# Editing a minibinder against PhnG

The target is PhnG, a protein of the phosphonate C-P lyase system, from Jeotgalicoccus. The sequence shown may be a single domain of it.

Target sequence: MKRKEWSALIARYGRDEAIEFFETHKNDLDFEVISGPELGLTMVKMREHAQNSLFYIGEVLITETKIRSGQTVGVGLIKGEDETFSLALSFIDLVNKCSEFTEEFNMMIEKLSAIEDENVKERTERILQTKVSFDMMND

The binding site combines exposed β-strands with neighbouring helices. Its binder is a miniprotein of 82 residues.

Starting binder sequence: GDFEIIFDFSDGNEIDAYFWWDDDGNLQADAEYYDAETDEWTDAYIEVILEEPGVYDVLLIVEDEDGEPVLMALDFKLTFPN

Co-folded model of the target and the binder:
């Protein structure tokens, strides 16, 4: 599984699992926190292309953590005020770069993949039900 | 039409997410990450998932192609009138 794919699984479905993974393994690897967990603010803009107009939409809070083991840096950045998840993500990023706890990580990812499969099924059912109702309304 | 959503970070970094509608009426997206330190653009990973008619869940994840990940999960919803 590519890093993009497991990152998406964890971000969408894996908060509790990521935190548990961190708490289980954090004392089995030497690392130091070099930055955060720290709140940041990201400015959000929208460009509409028919008029080529740029709009300020607002700001999004983020939480960022950086940790290090030797020369290797792990980064955890997530939307919202979520210091615990940010730290857990930085640890998961670090251990994947170091190839530590690979079997335990793969087990977590398999669990999240199963959760994703169930969520896809539920979304599909909602979409199909809505399409049927819309067709009946238009007739 | 086409539109962009732009995230400007305090350190000068940026994510630019570009959205368009395909011929089947599905929302498509592509994203890029700007690294202010190197002055370079790299591809970012973006997922667009249809949750309900007219409601899309969007997830952005940034990776450095050189193996230095900027692991970032930005999620938001786009809602369009049906």
């Amino acid at each position: 599984m590519k890093r993009k794919e497991w990152s998406a699984l964890i971000a969408r479905y894996g908060r509790d699992e990521a935190i548990e993974f961190f708490e289980t393994h954090k004392n089995d690897l030497d690392f130091e926190v070099i930055s955060g967990p720290e709140l940041g603010l990201t400015m959000v803009k929208m460009r509409e292309h028919a008029q080529n107009s740029l709009f300020y939409i607002g700001e999004v809070l983020i939480t960022e953590t950086k940790i290090r083991s030797g020369q290797t840096v792990g980064v955890g950045l997530i939307k919202g005020e979520d210091e615990t998840f940010s730290l857990a993500l930085s640890f998961i990023d670090l251990v994947n770069k170091c190839s530590e706890f690979t079997e335990e990580f793969n087990m977590m990812i398999e669990k999240l993949s199963a959760i994703e499969d169930e969520n896809v099924k539920e979304r599909t059912e909602r979409i199909l039900q809505t399409k049927v109702s819309f067709d009946m309304m238009n007739d | 039409g086409d539109f962009e959503i732009i995230f400007d970070f305090s350190d000068g970094n940026e994510i630019d997410a570009y959205f368009w509608w395909d011929d089947d009426g599905n929302l498509q997206a592509d994203a890029e990450y700007y690294d202010a330190e190197t002055d370079e653009w790299t591809d970012a990973y973006i997922e667009v998932i249809l949750e309900e008619p007219g409601v899309y869940d969007v997830l952005l994840i940034v990776e450095d192609e050189d193996g230095e990940p900027v692991l970032m999960a930005l999620d938001f919803k786009l809602t369009f009138p049906n």

The binder's first strand pairs with the target backbone from M43 to H49, while its later strands and a loop meet the target helices and the strand carrying L77. All structures and binding effects here are model predictions, and experiments might show otherwise. Every edit is made in the binder, and each design is compared with the template, the best design up to that point.

## 1. L50Q, E63Y and P69D

In terms of predicted binding, L50Q, E63Y and P69D together are a step backward from the starting template. Y63 gives up the glutamate's salt bridge to target R3 and its hydrogen bond to the K4 backbone. D69 pairs with target K97 but sits near the like-charged D93, while Q50 still packs on target I127. Binder L71 also loses its hold on target L77 and L89. The loop changes are plausible causes, though none is isolated.

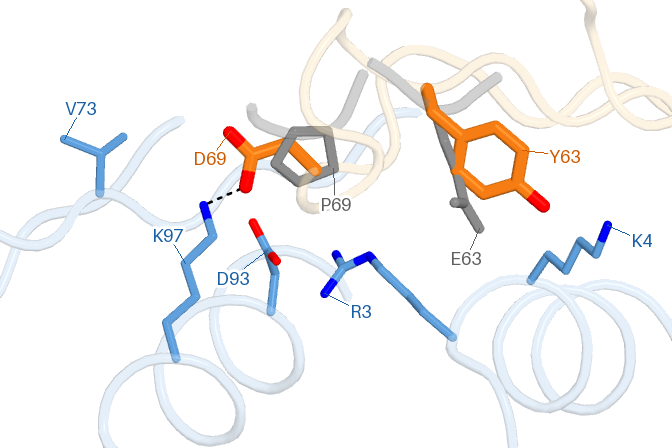
P69D and E63Y near target R3, K4, D93 and K97, with old side chains in gray, new ones in orange and target residues in blue. The close-ups each come from a single predicted structure, whose polar contacts are dashed; the discussion ignores those that don't recur across predictions.

## 2. E52A

The modelled interface after E52A is plausibly as stable as before. The glutamate only grazes target R126, and alanine makes no lasting contact, so shortening this side chain appears to cost little. The template stays.

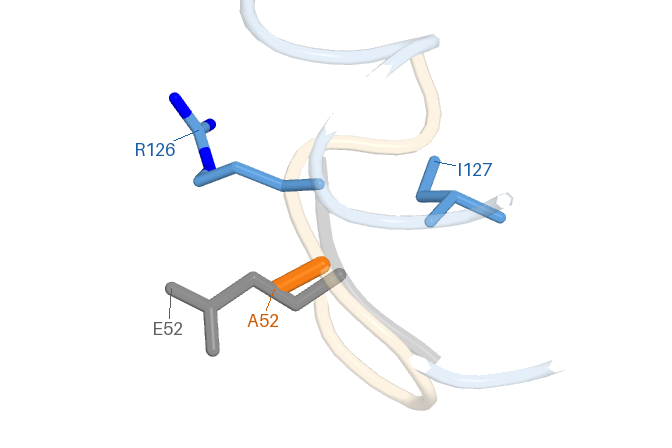
E52A beside target R126 and I127.

## 3. E47P and E51Q

Should the binder carry E47P and E51Q, its predicted affinity holds steady. Binder E47 trades its salt bridge with target R12 for a backbone hydrogen bond. Q51 hydrogen-bonds to target R126, replacing salt bridges to R123 and R126. Neutral polar contacts may be enough for these arginines, although the edits could also offset each other. Neither is retained.

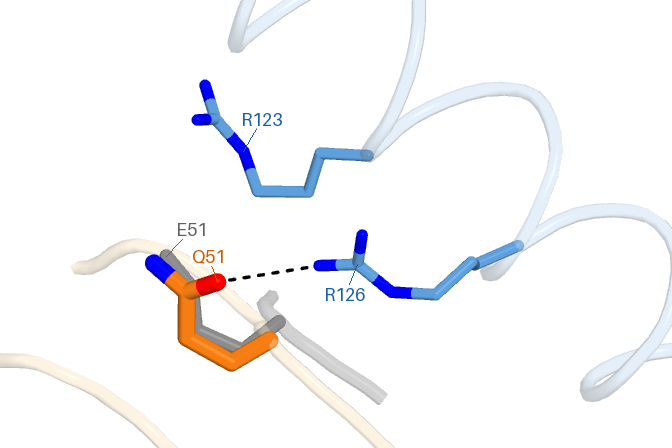
E51Q with target R123 and R126.

## 4. M72K

The expected effect of M72K on affinity is beneficial. In this binder loop, methionine packs against target L77, whereas lysine reaches both L77 and V75. Lysine's hydrocarbon stem can cover nonpolar surface while its charged tip stays solvated, which may explain the gain. This design becomes the template.

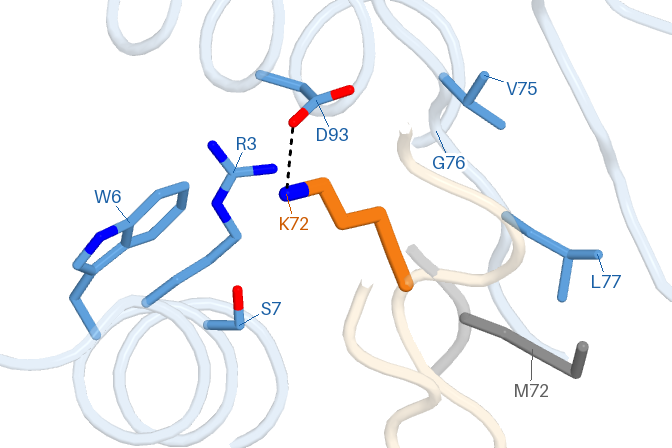
M72K among target residues including V75, G76, L77 and D93.

## 5. E4D, S10Q and V62A

Introducing E4D, S10Q and V62A gives tighter predicted binding. On the binder's first strand, D4 keeps its backbone pairing with target R47 and its contacts with H49, but loses the R47 salt bridge. Q10 rests against target L41, which serine only brushes, and binder I5 gains packing on target M46. Binder position 62 has no steady contact in either form. Better packing along the paired strand may be responsible, and all three edits enter the template.

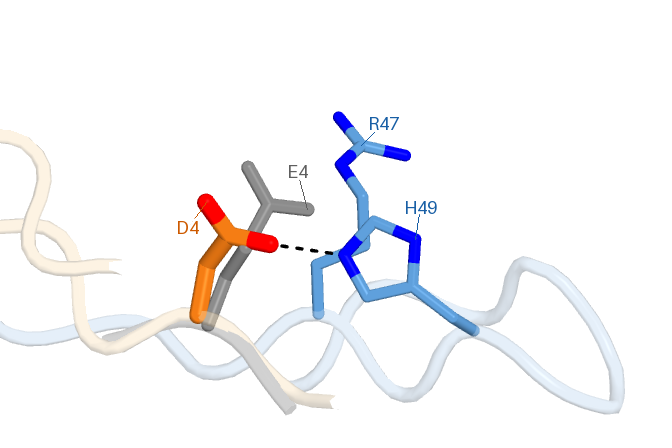
E4D next to target R47 and H49.

## 6. F3T

For predicted binding, F3T is a step back from the template. Threonine still touches target M46, but offers much less nonpolar surface than the phenyl ring, and binder I5 loses its own contact with M46. The methionine seems to favor a large hydrophobic partner, so F3 stays.

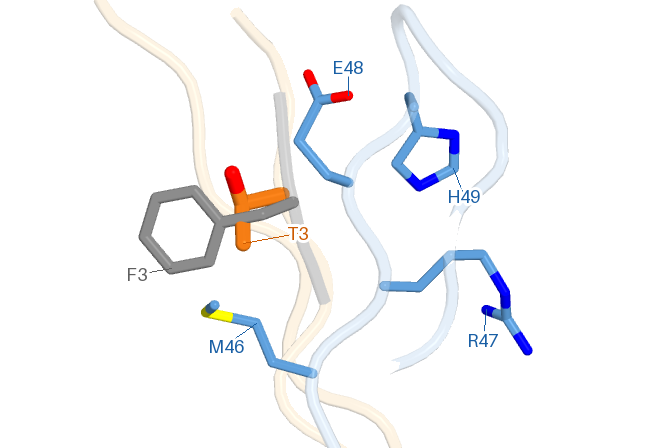
F3T with target M46, R47, E48 and H49.

## 7. D8W and L74F

With D8W and L74F, the computed interface is plausibly less stable. W8 preserves backbone pairing with target M43 but cannot form the aspartate's salt bridge to K45. F74 stays against target K79 and exchanges L77 for T42 and I62, while binder I5 loses M46. Either the missing charge or the added bulk could be the cause. Both edits are dropped.

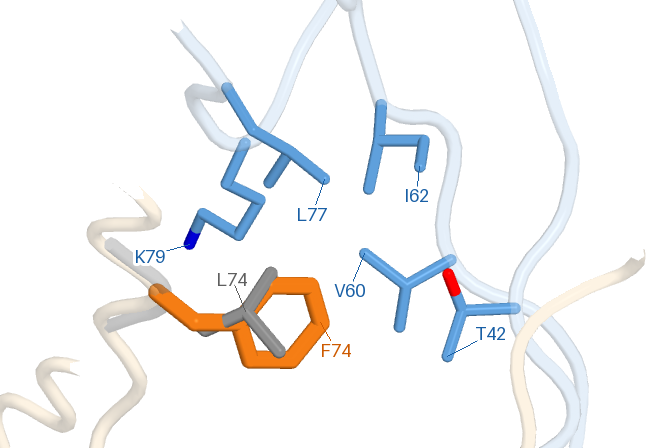
L74F among target T42, V60, I62, L77 and K79.

## 8. L59S and E63I

If the binder carries L59S and E63I, its predicted affinity falls sharply. Binder L59 covers A8, A11 and R12 on a target helix, and serine replaces that packing with a hydrogen bond to R12. I63 loses the polar links to target R3 and K4, and the salt bridge from binder D75 to target K79 also disappears. Uncovering the alanines is probably costly, but E63I may contribute. The template is unchanged.

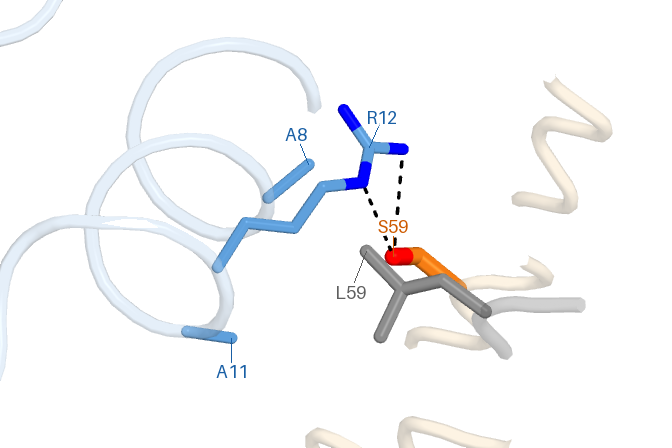
L59S facing target A8, A11 and R12.

## 9. D4E, Y33V and A62V

The predicted effect of D4E, Y33V and A62V is detrimental. E4 restores the salt bridge to target R47, and binder positions 33 and 62 have no steady target contact before or after, so the contacts do not explain the decline. Two of these edits reverse changes from design 5, but Y33V prevents a clean comparison. None is kept.

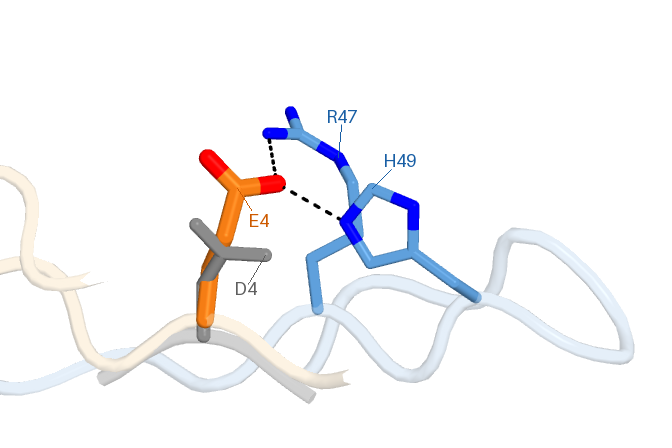
D4E beside target R47 and H49.

## 10. N13S and V70T

With N13S and V70T introduced, the model predicts tighter binding. Binder position 13 stays clear of the target. In the loop, V70 skims target R3, V75, D93 and K97, whereas T70 lightly touches S7. An unfavorable approach between binder D11 and target E64 disappears, but it also does so in design 7, so the contacts offer no firm explanation. Both edits join the template.

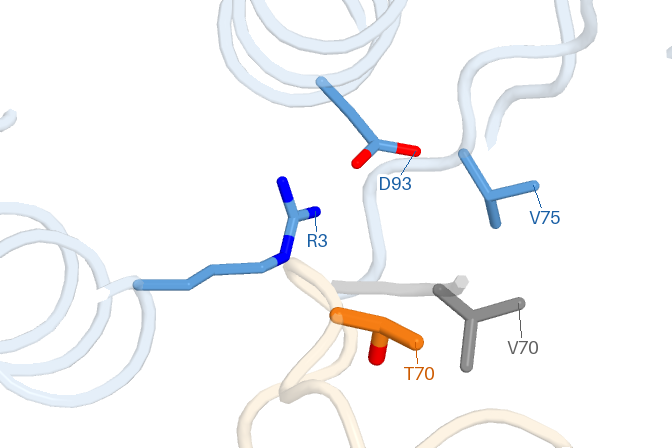
V70T near target R3, V75 and D93.

## 11. L59K

In predicted binding, L59K is a large step backward. The model finds no reliable placement for this binder, so its contacts cannot be read. The edit replaces the leucine covering target A8, A11 and R12 with a positive charge that would lie near the arginine. Together with design 8, this suggests that the patch needs a nonpolar partner. L59 is retained.

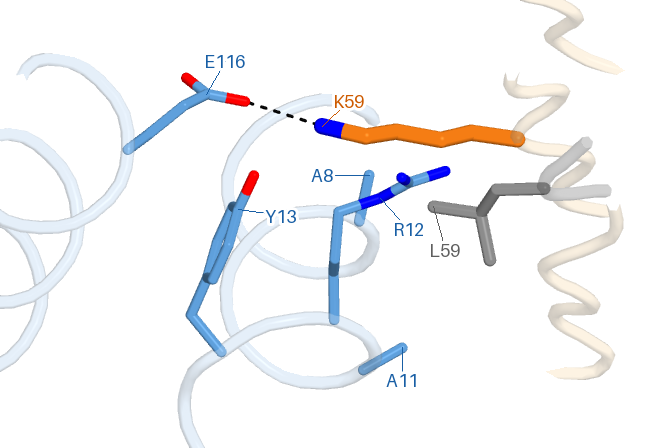
L59K with target A8, A11, R12, Y13 and E116.

## 12. I61L

After I61L, the modelled interface is plausibly as stable as before. Both isomers pack against target S7 and A8, so this shallow helical surface appears tolerant of a change in branching. The template keeps isoleucine.

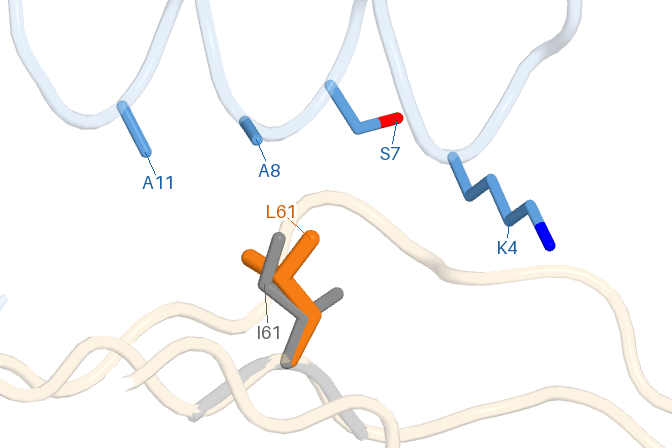
I61L against target K4, S7, A8 and A11.

## 13. E52A

Should the present template carry E52A, its affinity is expected to hold steady. Glutamate and alanine each make only glancing contact with target I127. As in design 2, the position looks peripheral, and the edit is not adopted.

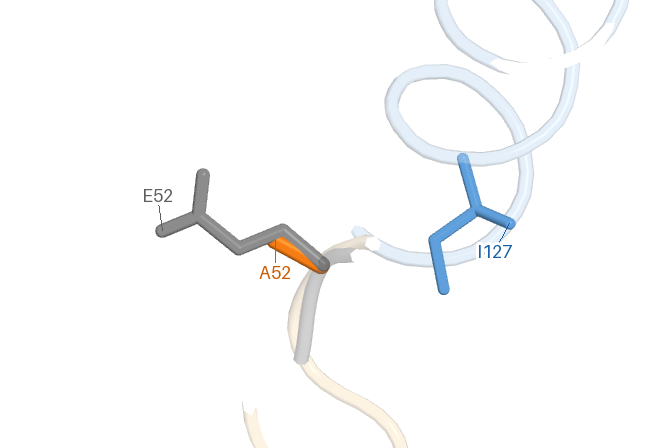
E52A near target I127.

## 14. D4R, F9N and K72F

The computed effect of D4R, F9N and K72F on affinity is strongly detrimental. R4 keeps its hydrogen bonds but no longer packs on target R47 and H49. N9 trades aromatic packing on target T42 and L77 for a hydrogen bond to T42. F72 leaves target V75 and reaches L89, while binder L71 loses target W6 and S7. Lost strand packing and a rearranged loop could both matter, and all three edits are discarded.

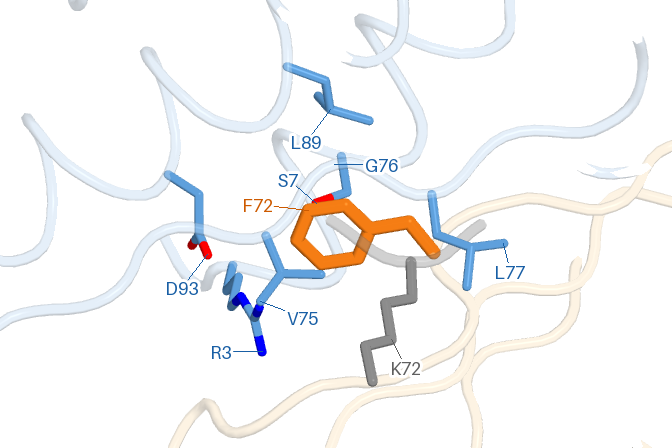
K72F among target residues including S7, V75, L77, L89 and D93.

## 15. E40K, E52A and I61L

Introducing E40K, E52A and I61L leaves predicted binding steady. The charge reversal at binder position 40 is away from the interface, and A52 only brushes target R126. L61 keeps target S7 but loses A8, with no evident penalty. This agrees with the separate tests of E52A and I61L, and the template stands.

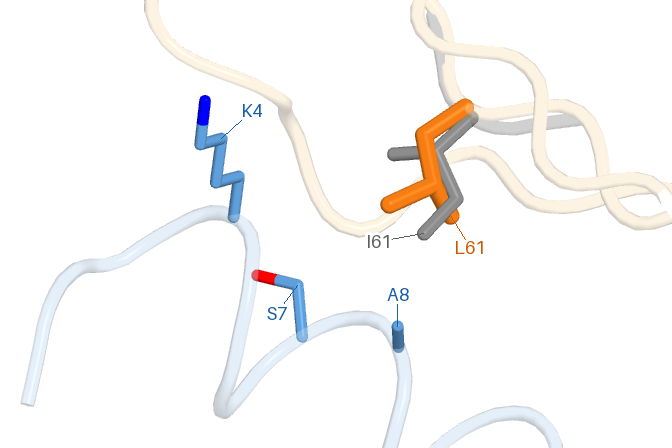
I61L with target K4, S7 and A8.

## 16. L71A

For modelled binding, L71A is a major step back. Binder L71 nestles among target W6, S7, L89, I92 and D93, and its backbone hydrogen-bonds to L77. Alanine retains only L89 and D93 and loses the backbone bond. The leucine probably both fills a hydrophobic pocket and positions the loop against the target strand. It stays in the template.

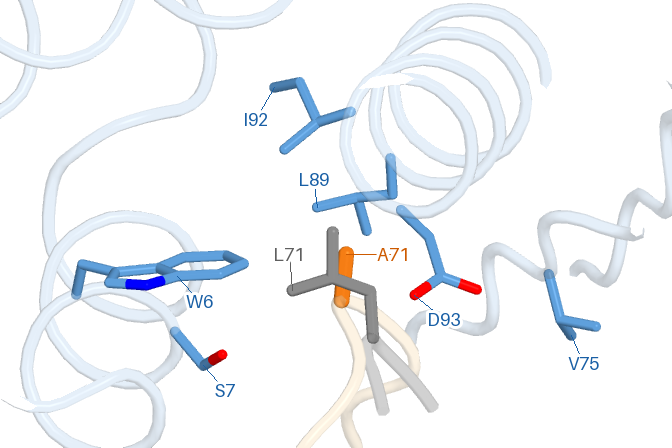
L71A among target W6, S7, V75, L89, I92 and D93.

## 17. L60V

The predicted interface after L60V is plausibly as stable as the template's. Although it lies between binder L59 and I61, position 60 makes no steady target contact, consistent with the alternating direction of side chains along a strand. A new backbone hydrogen bond from binder L50 to target R123 brings no evident gain. The edit is not kept.

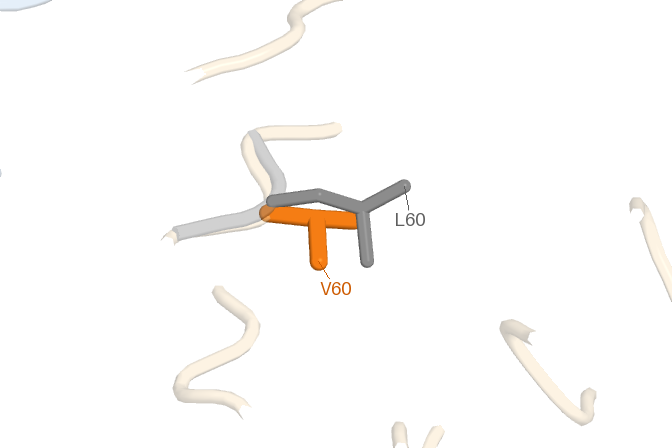
L60V, with no target residue close enough to draw.

## 18. D66N

Should the binder carry D66N, its computed affinity holds steady. Neither loop side chain engages the target, which may be why removing the charge matters little. The backbones of binder E47 and L50 gain hydrogen bonds to target R12 and R123, without apparent benefit. The template is unchanged.

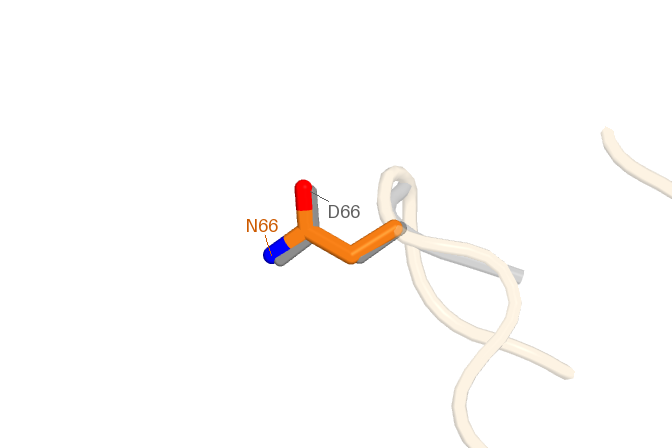
D66N, with no target residue within drawing range.

## The final design

Design 10 is the best overall, carrying E4D, S10Q, N13S, V62A, V70T and M72K. Its interface is modelled with confidence, and it is predicted to bind far better than the starting design.

Final binder sequence: GDFDIIFDFQDGSEIDAYFWWDDDGNLQADAEYYDAETDEWTDAYIEVILEEPGVYDVLLIAEDEDGEPTLKALDFKLTFPN

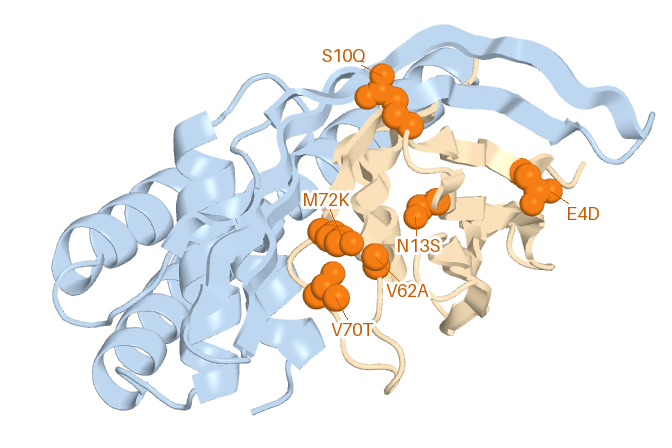
The whole final complex, with the target in pale blue, the binder in pale orange and side chains that differ from the start as orange spheres.

## What the target wants from a binder

The predictions favor a binder strand paired with target M43 to H49 and supported by hydrophobic side chains. Binder F3 on target M46 has the most direct support. F9 on target T42 and L77, and D8 opposite target K45, are worth preserving, though each is changed only alongside other edits.

The clearest preferences are for leucine at binder position 59, over target A8 and A11, and at position 71, in the pocket lined by target W6, L89 and I92. Lysine is favored over methionine at binder position 72, across target V75 and L77. Position 61 accepts isoleucine or leucine, and positions 40, 52, 60 and 66 tolerate the edits tested.

The predictions argue against shrinking the hydrophobic anchors or putting a polar or charged group at position 59. Salt bridges alone are a poor guide, since predicted binding improves in the design that loses the bridge to target R47 and declines in the one that restores it.